The target is a sensor histidine kinase from Streptococcus, possibly a single domain of the full protein. Its binding site is a largely hydrophobic surface where helices meet a strand, bordered by polar and charged residues.

Target sequence: MSVSLTYLSDILLTVDSSLDLDSLSPVTQSTLSMVLRELANNVIKHSKADSCQIRLSRNRGIILEFEDDGCGFKEVTGQELQSIRERLSLVDGDLEILSQSHPTIIRVHLKEGGKA

The starting binder is a nanobody: QVQLQESGGGLVQAGGSLRLSCAASERISLNYIVGWFRQGPGKEREFAAAIIPLMGMSYYADSVKGRFTISRDNDKNTVYLQMNSLKPDDTAVYYCAAVGLNEVVHIRSLSSYAYWGQGTQVTVSS

This is the structural model for those sequences.
């Protein structure tokens, strides 16, 4: 079975009205989907979260904020997020840890239109 | 307005399989979540499964995990629920539901879903 979020009691999703996901380039859509899947697999499992929130907005590209209510990372090393950073490098995106625990908040920025 | 129509229900022996389809009147885009809910005899409607196109991921109630698989086709007008290893307790009217992402969406909650099909009966005999 591929990735399952069944252990979460709730998932909250919010997409800013200014953002039409269907209008994004195929590369941007694919990258966004893969980053979300990797965050769900790598961050939620490590944080032992019971719920998570995903917020998408437009601000000079696409801003994705991933938040969970787990205990977070014992130590922020970036290694748990390395596969995501590698994928983001292909589209000049970046990843920032805004909060390490209670809640865990990760922000990803994707440029629209794919690579320069 | 999205309209949903379920099909594929019927009578099946325990241990058997059925595949339900949910046809949408409009394209189901990345901005939507689609779920399956079910209501057994004398029970309240309950969550069974959901697919999150944006994440390419799926969600299952504990009672169906490992036996049910939710999917959608490439043109994104149809969502499927493959039901394997069926048990008498799976007997229910199965409802397809959908919601657009414009506010906070609680994926397991009936109140989050704005569009509902009319339901298709699944009966599992022992």
């Amino acid at each position: 079975m591929s990735v399952s979020l069944t252990y979460l009691s709730d998932i909250l999703l919010t997409v800013d009205s200014s953002l039409d996901l269907d209008s994004l380039s195929p590369v941007t859509q694919s990258t966004l989907s893969m980053v979300l899947r990797e965050l769900a697999n790598n961050v939620i499992k490590h944080s032992k979260a019971d719920s998570c929130q995903i917020r998408l907005s437009r601000n000079r590209g696409i801003i994705l904020e991933f938040e969970d209510d787990g205990c977070g990372f014992k130590e922020v090393t970036g290694q748990e997020l390395q596969s995501i950073r590698e994928r983001l490098s292909l589209v000049d995106g970046d990843l920032e840890i805004l909060s390490q625990s209670h809640p865990t908040i990760i922000r990803v920025h994707l440029k629209e239109g794919g690579k320069a | 307005q999205v309209q949903l129509q379920e099909s594929g229900g019927g009578l099946v022996q325990a241990g058997g399989s059925l595949r339900l389809s949910c046809a949408a009147s409009e394209r189901i885009s990345l901005n939507y979540i689609v779920g399956w809910f079910r209501q057994g005899p004398g029970k309240e409607r309950e969550f069974a499964a959901a697919i999150i196109p944006l994440m390419g991921m799926s969600y299952y109630a504990d009672s169906v995990k490992g036996r049910f698989t939710i999917s959608r086709d490439n043109d994104k007008n149809t969502v499927y629920l493959q039901m394997n290893s069926l048990k008498p307790d799976d007997t229910a009217v199965y409802y397809c539901a959908a919601v657009g992402l414009n506010e906070v969406v609680h994926i397991r909650s009936l109140s989050s879903y704005a569009y509902w099909g009319q339901g298709t009966q699944v009966t599992v005999s022992s």

Every complex here is modelled, so structures and binding outcomes alike are predictions, not measurements. Numbering runs sequentially along each chain, not by an antibody scheme, and residues are the binder's unless marked as the target's.

At the start, CDR1 meets target D20, L21 and D22, CDR2 lies against the helix around target L36, and CDR3 follows the strand around target L13. Each variant is built on the best design so far, the incumbent, and compared with it.

## Variant 1: positions 58 and 107

Once S58->Q and I107->W are made, the binder is predicted to grip the target more loosely than the incumbent does. In CDR3, I107 rests against target I11 and L13, whereas tryptophan reaches target Y7 and hydrogen-bonds to its backbone. Position 58 in CDR2 makes little contact either way. The pose shifts, perhaps to accommodate the ring, and the starting design stays.

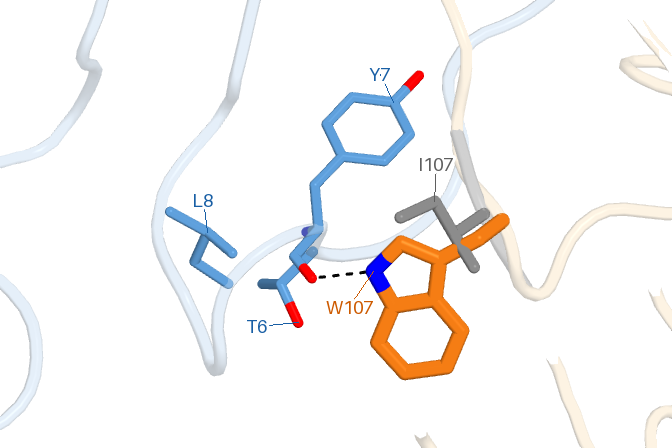
I107->W near target T6, Y7 and L8, with the old binder laid onto the new pose, the old side chain gray, the new one orange and target residues blue. Only one of the repeated predictions is pictured each time, with dashes for its possible hydrogen bonds; the text counts only contacts that most of the models share.

## Variant 2: positions 54 and 58

In this model, L54->K with S58->L appears to leave the binder far worse at binding. In CDR2, L54 sits among target L21, L32 and L36. Lysine keeps the first of these and forms a salt bridge with target D22, which loses its hydrogen bonds to S29 and L30. L58 only grazes the target, so a charge in a hydrophobic patch is the likelier problem.

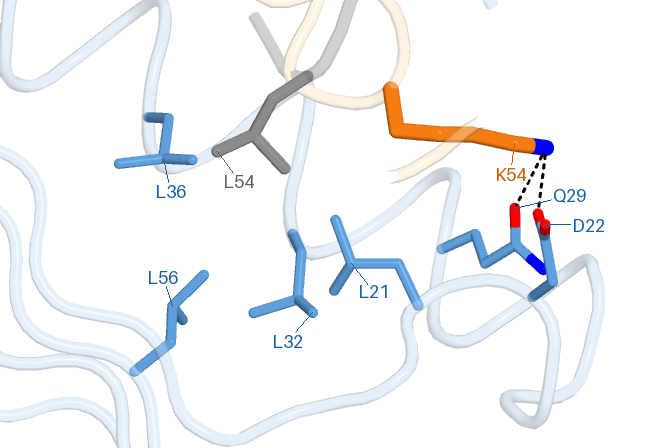
L54->K among target L21, D22, Q29, L32 and L36.

## Variant 3: positions 31 and 33

Making N31->L and I33->V in CDR1 weakens predicted binding. Leucine still touches target L21 but cannot reproduce asparagine's hydrogen bond to target D20, and valine gives up a faint contact with target L13. The pose shifts, and L54, L101 and I107 lose hydrophobic contacts. Neither change can be blamed alone, and the pair is dropped.

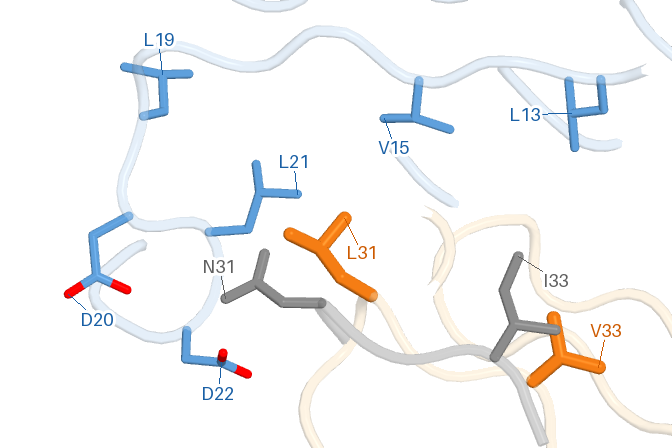
N31->L and I33->V with target L13, D20 and L21.

## Variant 4: positions 101 and 107

Where L101->W and I107->L are made, predicted affinity is roughly preserved. In CDR3, W101 keeps leucine's contacts with target L13 and V15 and extends to target L21, I54 and L56. L107 keeps target I11 but loses target L13. The broader contact brings no net benefit, and the incumbent stays.

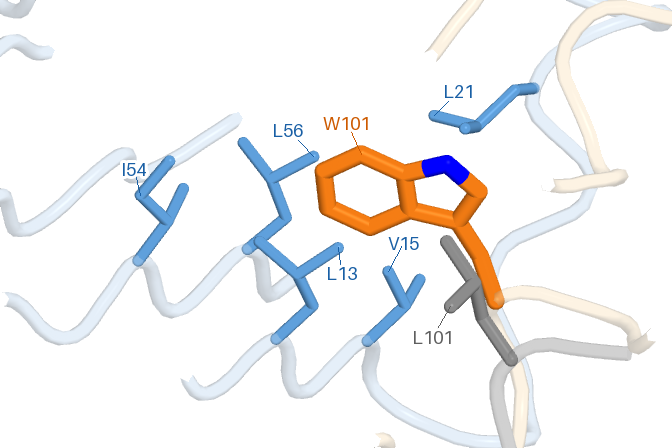
L101->W among target L13, V15, L21, I54 and L56.

## Variant 5: positions 103 and 106

Under E103->K and H106->R, predicted affinity moves upward, and this variant becomes the incumbent. H106 hydrogen-bonds to target D10; arginine bonds to that residue's backbone and lies along target I11 and L12. Position 103 only skims the strand before and after. Both changes make CDR3 more positive, which may suit the acidic target D10, but their contributions cannot be separated.

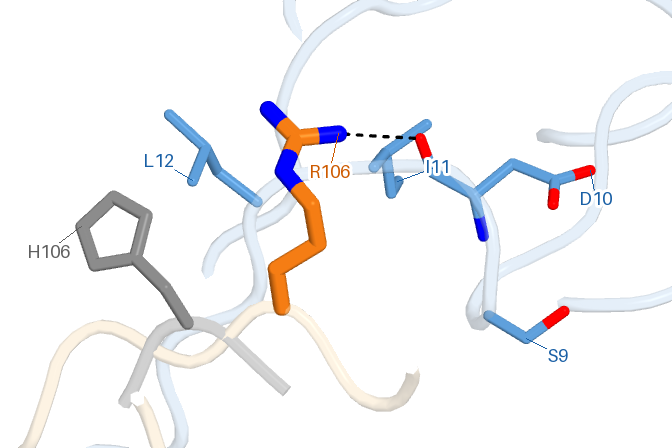
H106->R beside target S9, D10, I11 and L12.

## Variant 6: positions 31 and 104

With N31->L and V104->P, the binder is expected to bind more tightly, and both changes are carried forward. L31 trades hydrogen bonds to target D20 and L21 for hydrophobic contact with target V15 and L21. Proline keeps valine's contact with target L12 and may stiffen CDR3, where L101 takes over N102's backbone hydrogen bond to target V15. Since N31->L also appears in the losing variant 3, any benefit from it seems to depend on the surrounding sequence.

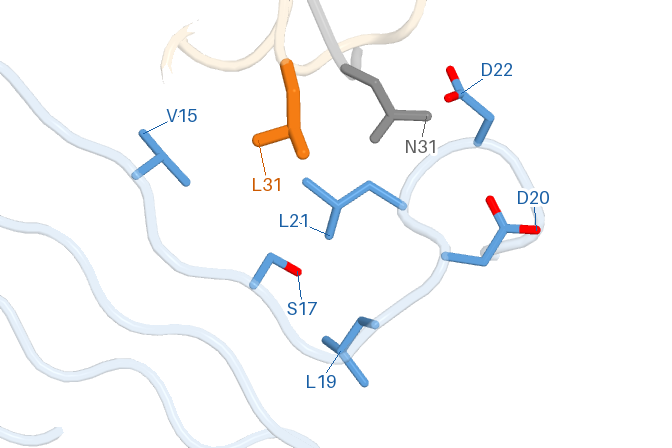
N31->L near target V15, D20 and L21.

## Variant 7: positions 59 and 104

Once Y59->W and P104->S are made, the modelled grip is far looser than the incumbent's. In CDR2, W59 adds target L8 to tyrosine's contact with target S9. S104 still touches target L12 and gains a hydrogen bond to target T14. Elsewhere, however, L31 and M55 lose contacts. The larger ring may displace M55 from target L8, or serine may loosen CDR3.

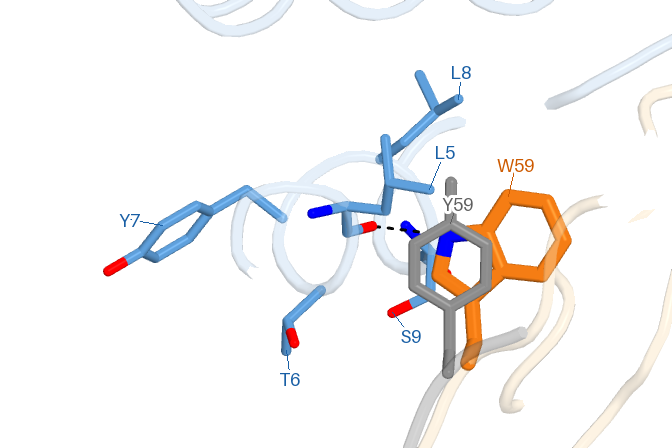
Y59->W beside target L5 through S9.

## Variant 8: positions 59 and 101

In this model, Y59->T with L101->P appears to leave the binder worse at binding. Threonine keeps the contact with target S9, but P101 gives up leucine's packing against target L13 and V15 and its backbone hydrogen bond to the latter. Proline has no amide hydrogen to donate, which plausibly makes it a poor partner for the strand here.

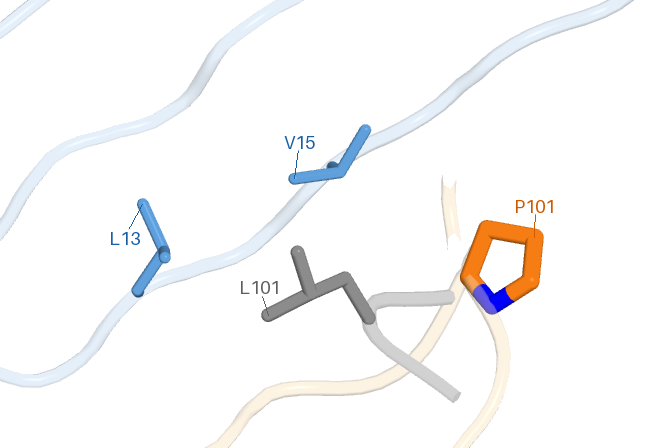
L101->P beside target L13 and V15.

## Variant 9: positions 33 and 58

Making I33->V and S58->T leaves predicted binding essentially as is. Neither position, in CDR1 and CDR2 respectively, holds a lasting contact before or after, which probably explains why these conservative changes are tolerated. The incumbent stays.

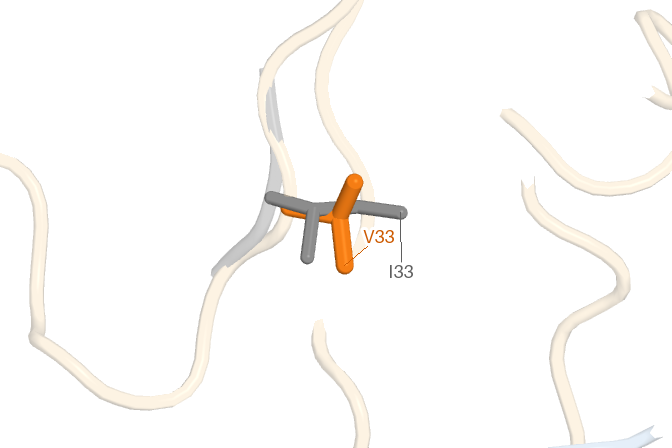
I33->V, with no target residue near enough to draw.

## Variant 10: positions 31 and 106

Where L31->F and R106->W are made, predicted affinity falls sharply. F31 keeps target L21 but exchanges target V15 for target Q29. W106 spreads over target D10, I11 and L12, without arginine's charge or its hydrogen bond. The pose shifts and L30 loses contacts, suggesting that one or both rings fit poorly.

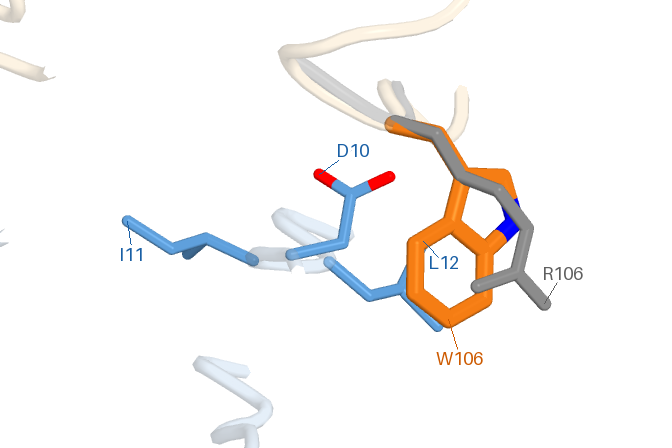
R106->W near target D10, I11 and L12, with the old binder laid onto the new pose.

## Variant 11: positions 57 and 105

Under M57->Y and V105->N, computed affinity moves steeply downward. In CDR2, M57 lies against target R37 and A40; tyrosine keeps the former but trades the latter for target L5. In CDR3, N105 retains the backbone pairing with target L13 and adds a hydrogen bond there. A rigid ring may fit the helix less well, or asparagine may favor a strand shape less than valine does.

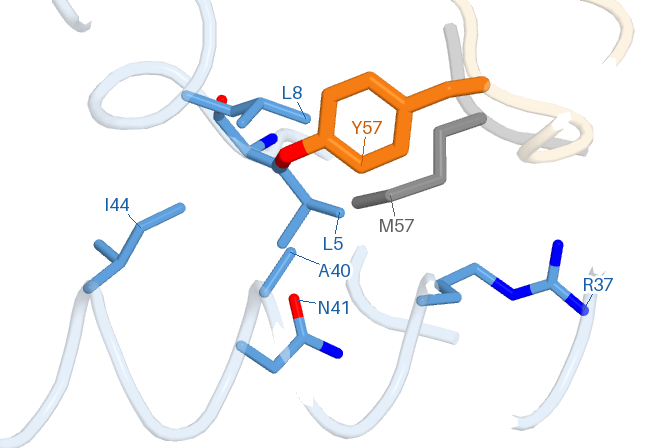
M57->Y near target L5, R37 and A40.

## Variant 12: positions 102 and 106

With N102->L and R106->G, the binder is expected to bind far less tightly. In the incumbent, N102 only brushes target T14 and V15, while R106 engages target D10 and L12. Glycine removes that side chain and adds flexibility, a plausible cost. The variant cannot be placed reliably on the target, so no new contacts can confirm this.

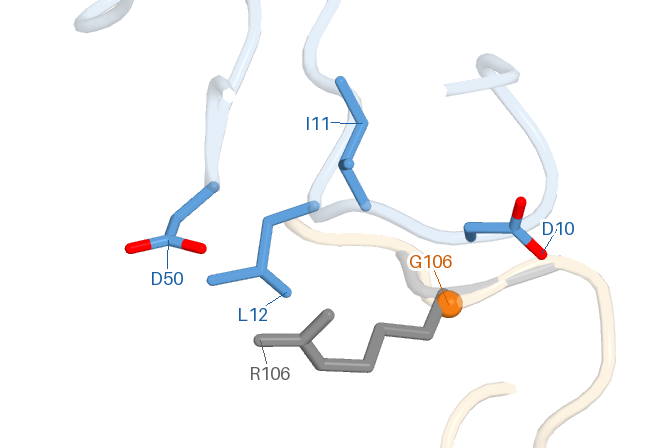
R106->G near target D10, I11, L12 and D50, with the variant laid onto the incumbent's pose.

## Variant 13: positions 31 and 54

Once L31->V and L54->Y are made, the binder is predicted to hold the target far more loosely. Both leucines touch target V15 and L21, and L54 also reaches target L36. Valine keeps only target L21, and tyrosine only target V15. A shorter side chain paired with a bulkier one seems to break up this shared hydrophobic cluster.

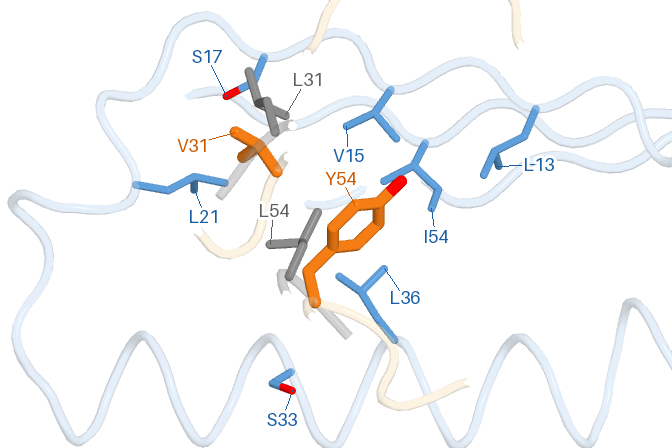
L54->Y and L31->V among target V15, L21 and L36.

## Variant 14: positions 52 and 104

In this model, I52->Y with P104->V appears to leave the binder much worse at binding. In CDR2, I52 hardly reaches target L13, whereas tyrosine meets target T6 and L8. The pose shifts, and position 104 moves from target L12 to target L5 and Y7. Valine sits on target L12 in earlier designs, so tyrosine is the likelier cause of the shift, though losing proline may also cost.

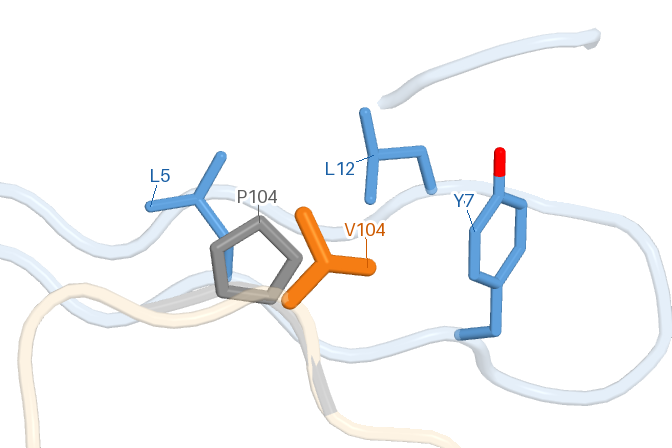
P104->V with target L5, Y7 and L12, and the old binder laid onto the new pose.

## Variant 15: positions 100 and 114

Making G100->N and A114->D leaves predicted binding about where it is. Neither CDR3 position engages the target steadily in either design, so the new polar groups probably have little to act on. Neither change is kept.

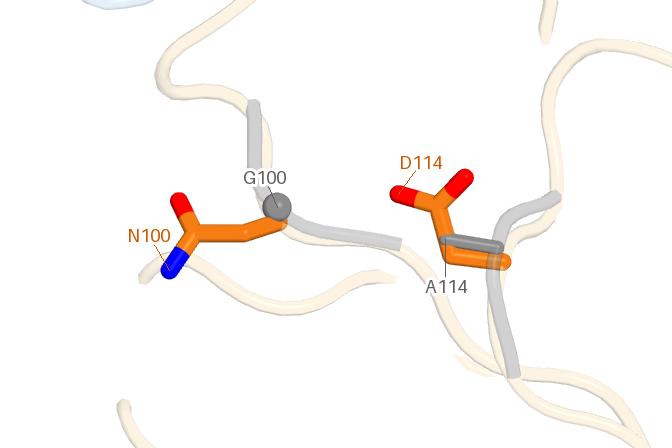
G100->N and A114->D, with no target residue near enough to draw.

## Variant 16: positions 54 and 107

Where L54->N and I107->H are made, predicted affinity drops a long way. N54 replaces packing against target V15, L21 and L36 with a hydrogen bond to target S33, and H107 loses isoleucine's contact with target S9. The binder adopts a different pose, consistent with the loss of a hydrophobic anchor.

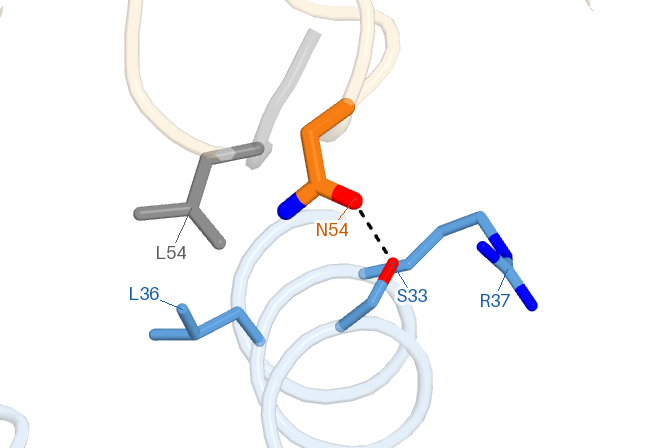
L54->N near target S33, L36 and R37, with the old binder laid onto the new pose.

## Variant 17: positions 54 and 105

Under L54->V and V105->L, modelled affinity moves far downward. V54 still touches target L21 but no longer reaches target V15 or L36, and neighboring M55 loses its backbone hydrogen bonds to the helix. L105 preserves the pairing with target L13. This suggests that reach matters at position 54 as well as hydrophobicity, although a cost from L105 cannot be excluded.

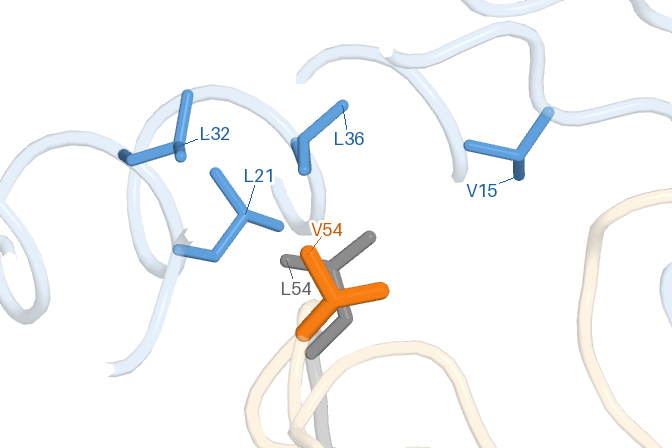
L54->V among target V15, L21, L32 and L36.

## Variant 18: positions 100 and 107

With G100->N and I107->V, the binder is expected to bind about as tightly. Position 100 again makes no lasting contact, and valine touches target S9 as isoleucine does, so the extra carbon seems dispensable. The incumbent stays.

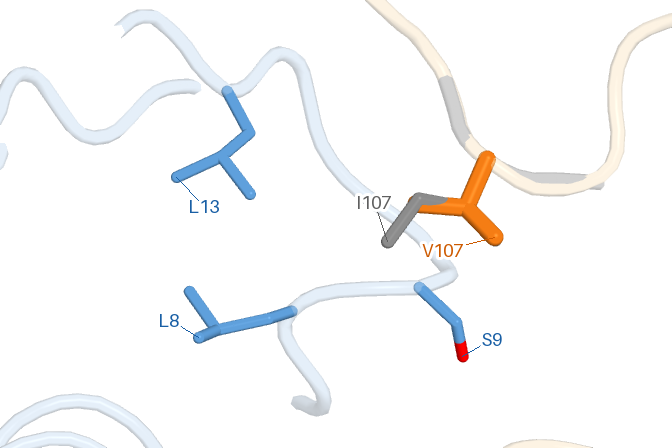
I107->V near target L8, S9 and L13.

## What the target wants

The best design overall is variant 6, which carries N31->L, E103->K, V104->P and H106->R. It is predicted to bind far better than the start, and its interface is modelled with confidence.

Final sequence: QVQLQESGGGLVQAGGSLRLSCAASERISLLYIVGWFRQGPGKEREFAAAIIPLMGMSYYADSVKGRFTISRDNDKNTVYLQMNSLKPDDTAVYYCAAVGLNKPVRIRSLSSYAYWGQGTQVTVSS

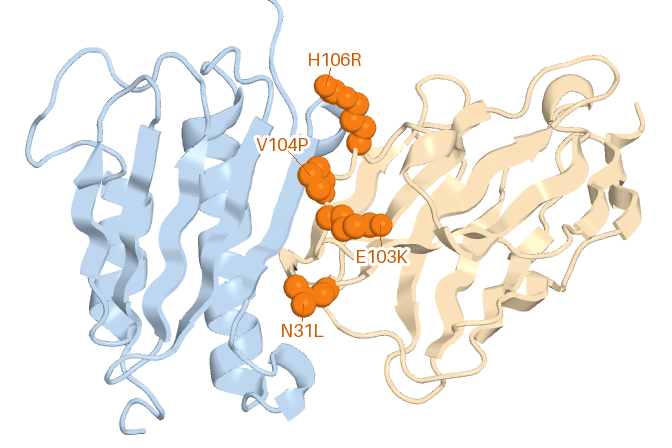
The final complex, with the target pale blue, the binder pale orange and side chains that differ from the start as orange spheres.

Because the changes come in pairs, preferences at single positions are inferences. The predictions favor a hydrophobic cluster in which L30, L31, L54 and L101 together cover target L13, V15, L21 and L36. Leucine at 54 is the most consistent preference, since every variant with lysine, tyrosine, asparagine or valine there fares far worse. Alongside it, flexible M55 and M57 lie on the helix, while S29 and the L30 backbone hydrogen-bond to target D22.

Along the strand, the predictions favor backbone pairing from positions 101 and 105, with valine at 105 and proline at 104 against target L12. They also favor positive charge near target D10, where R106 bonds to the backbone and R108 forms a salt bridge. Aliphatic side chains suit 107, and 101 appears to tolerate tryptophan. Modest changes at 33, 58, 100 and 114 make little difference.

The predictions argue against replacing L54, placing proline at 101, stripping the side chain from 106, or introducing large rings at 31, 52, 57, 106 or 107. A new hydrogen bond or broader local contact is unlikely to raise predicted affinity if it disturbs the hydrophobic cluster or the pairing along the strand.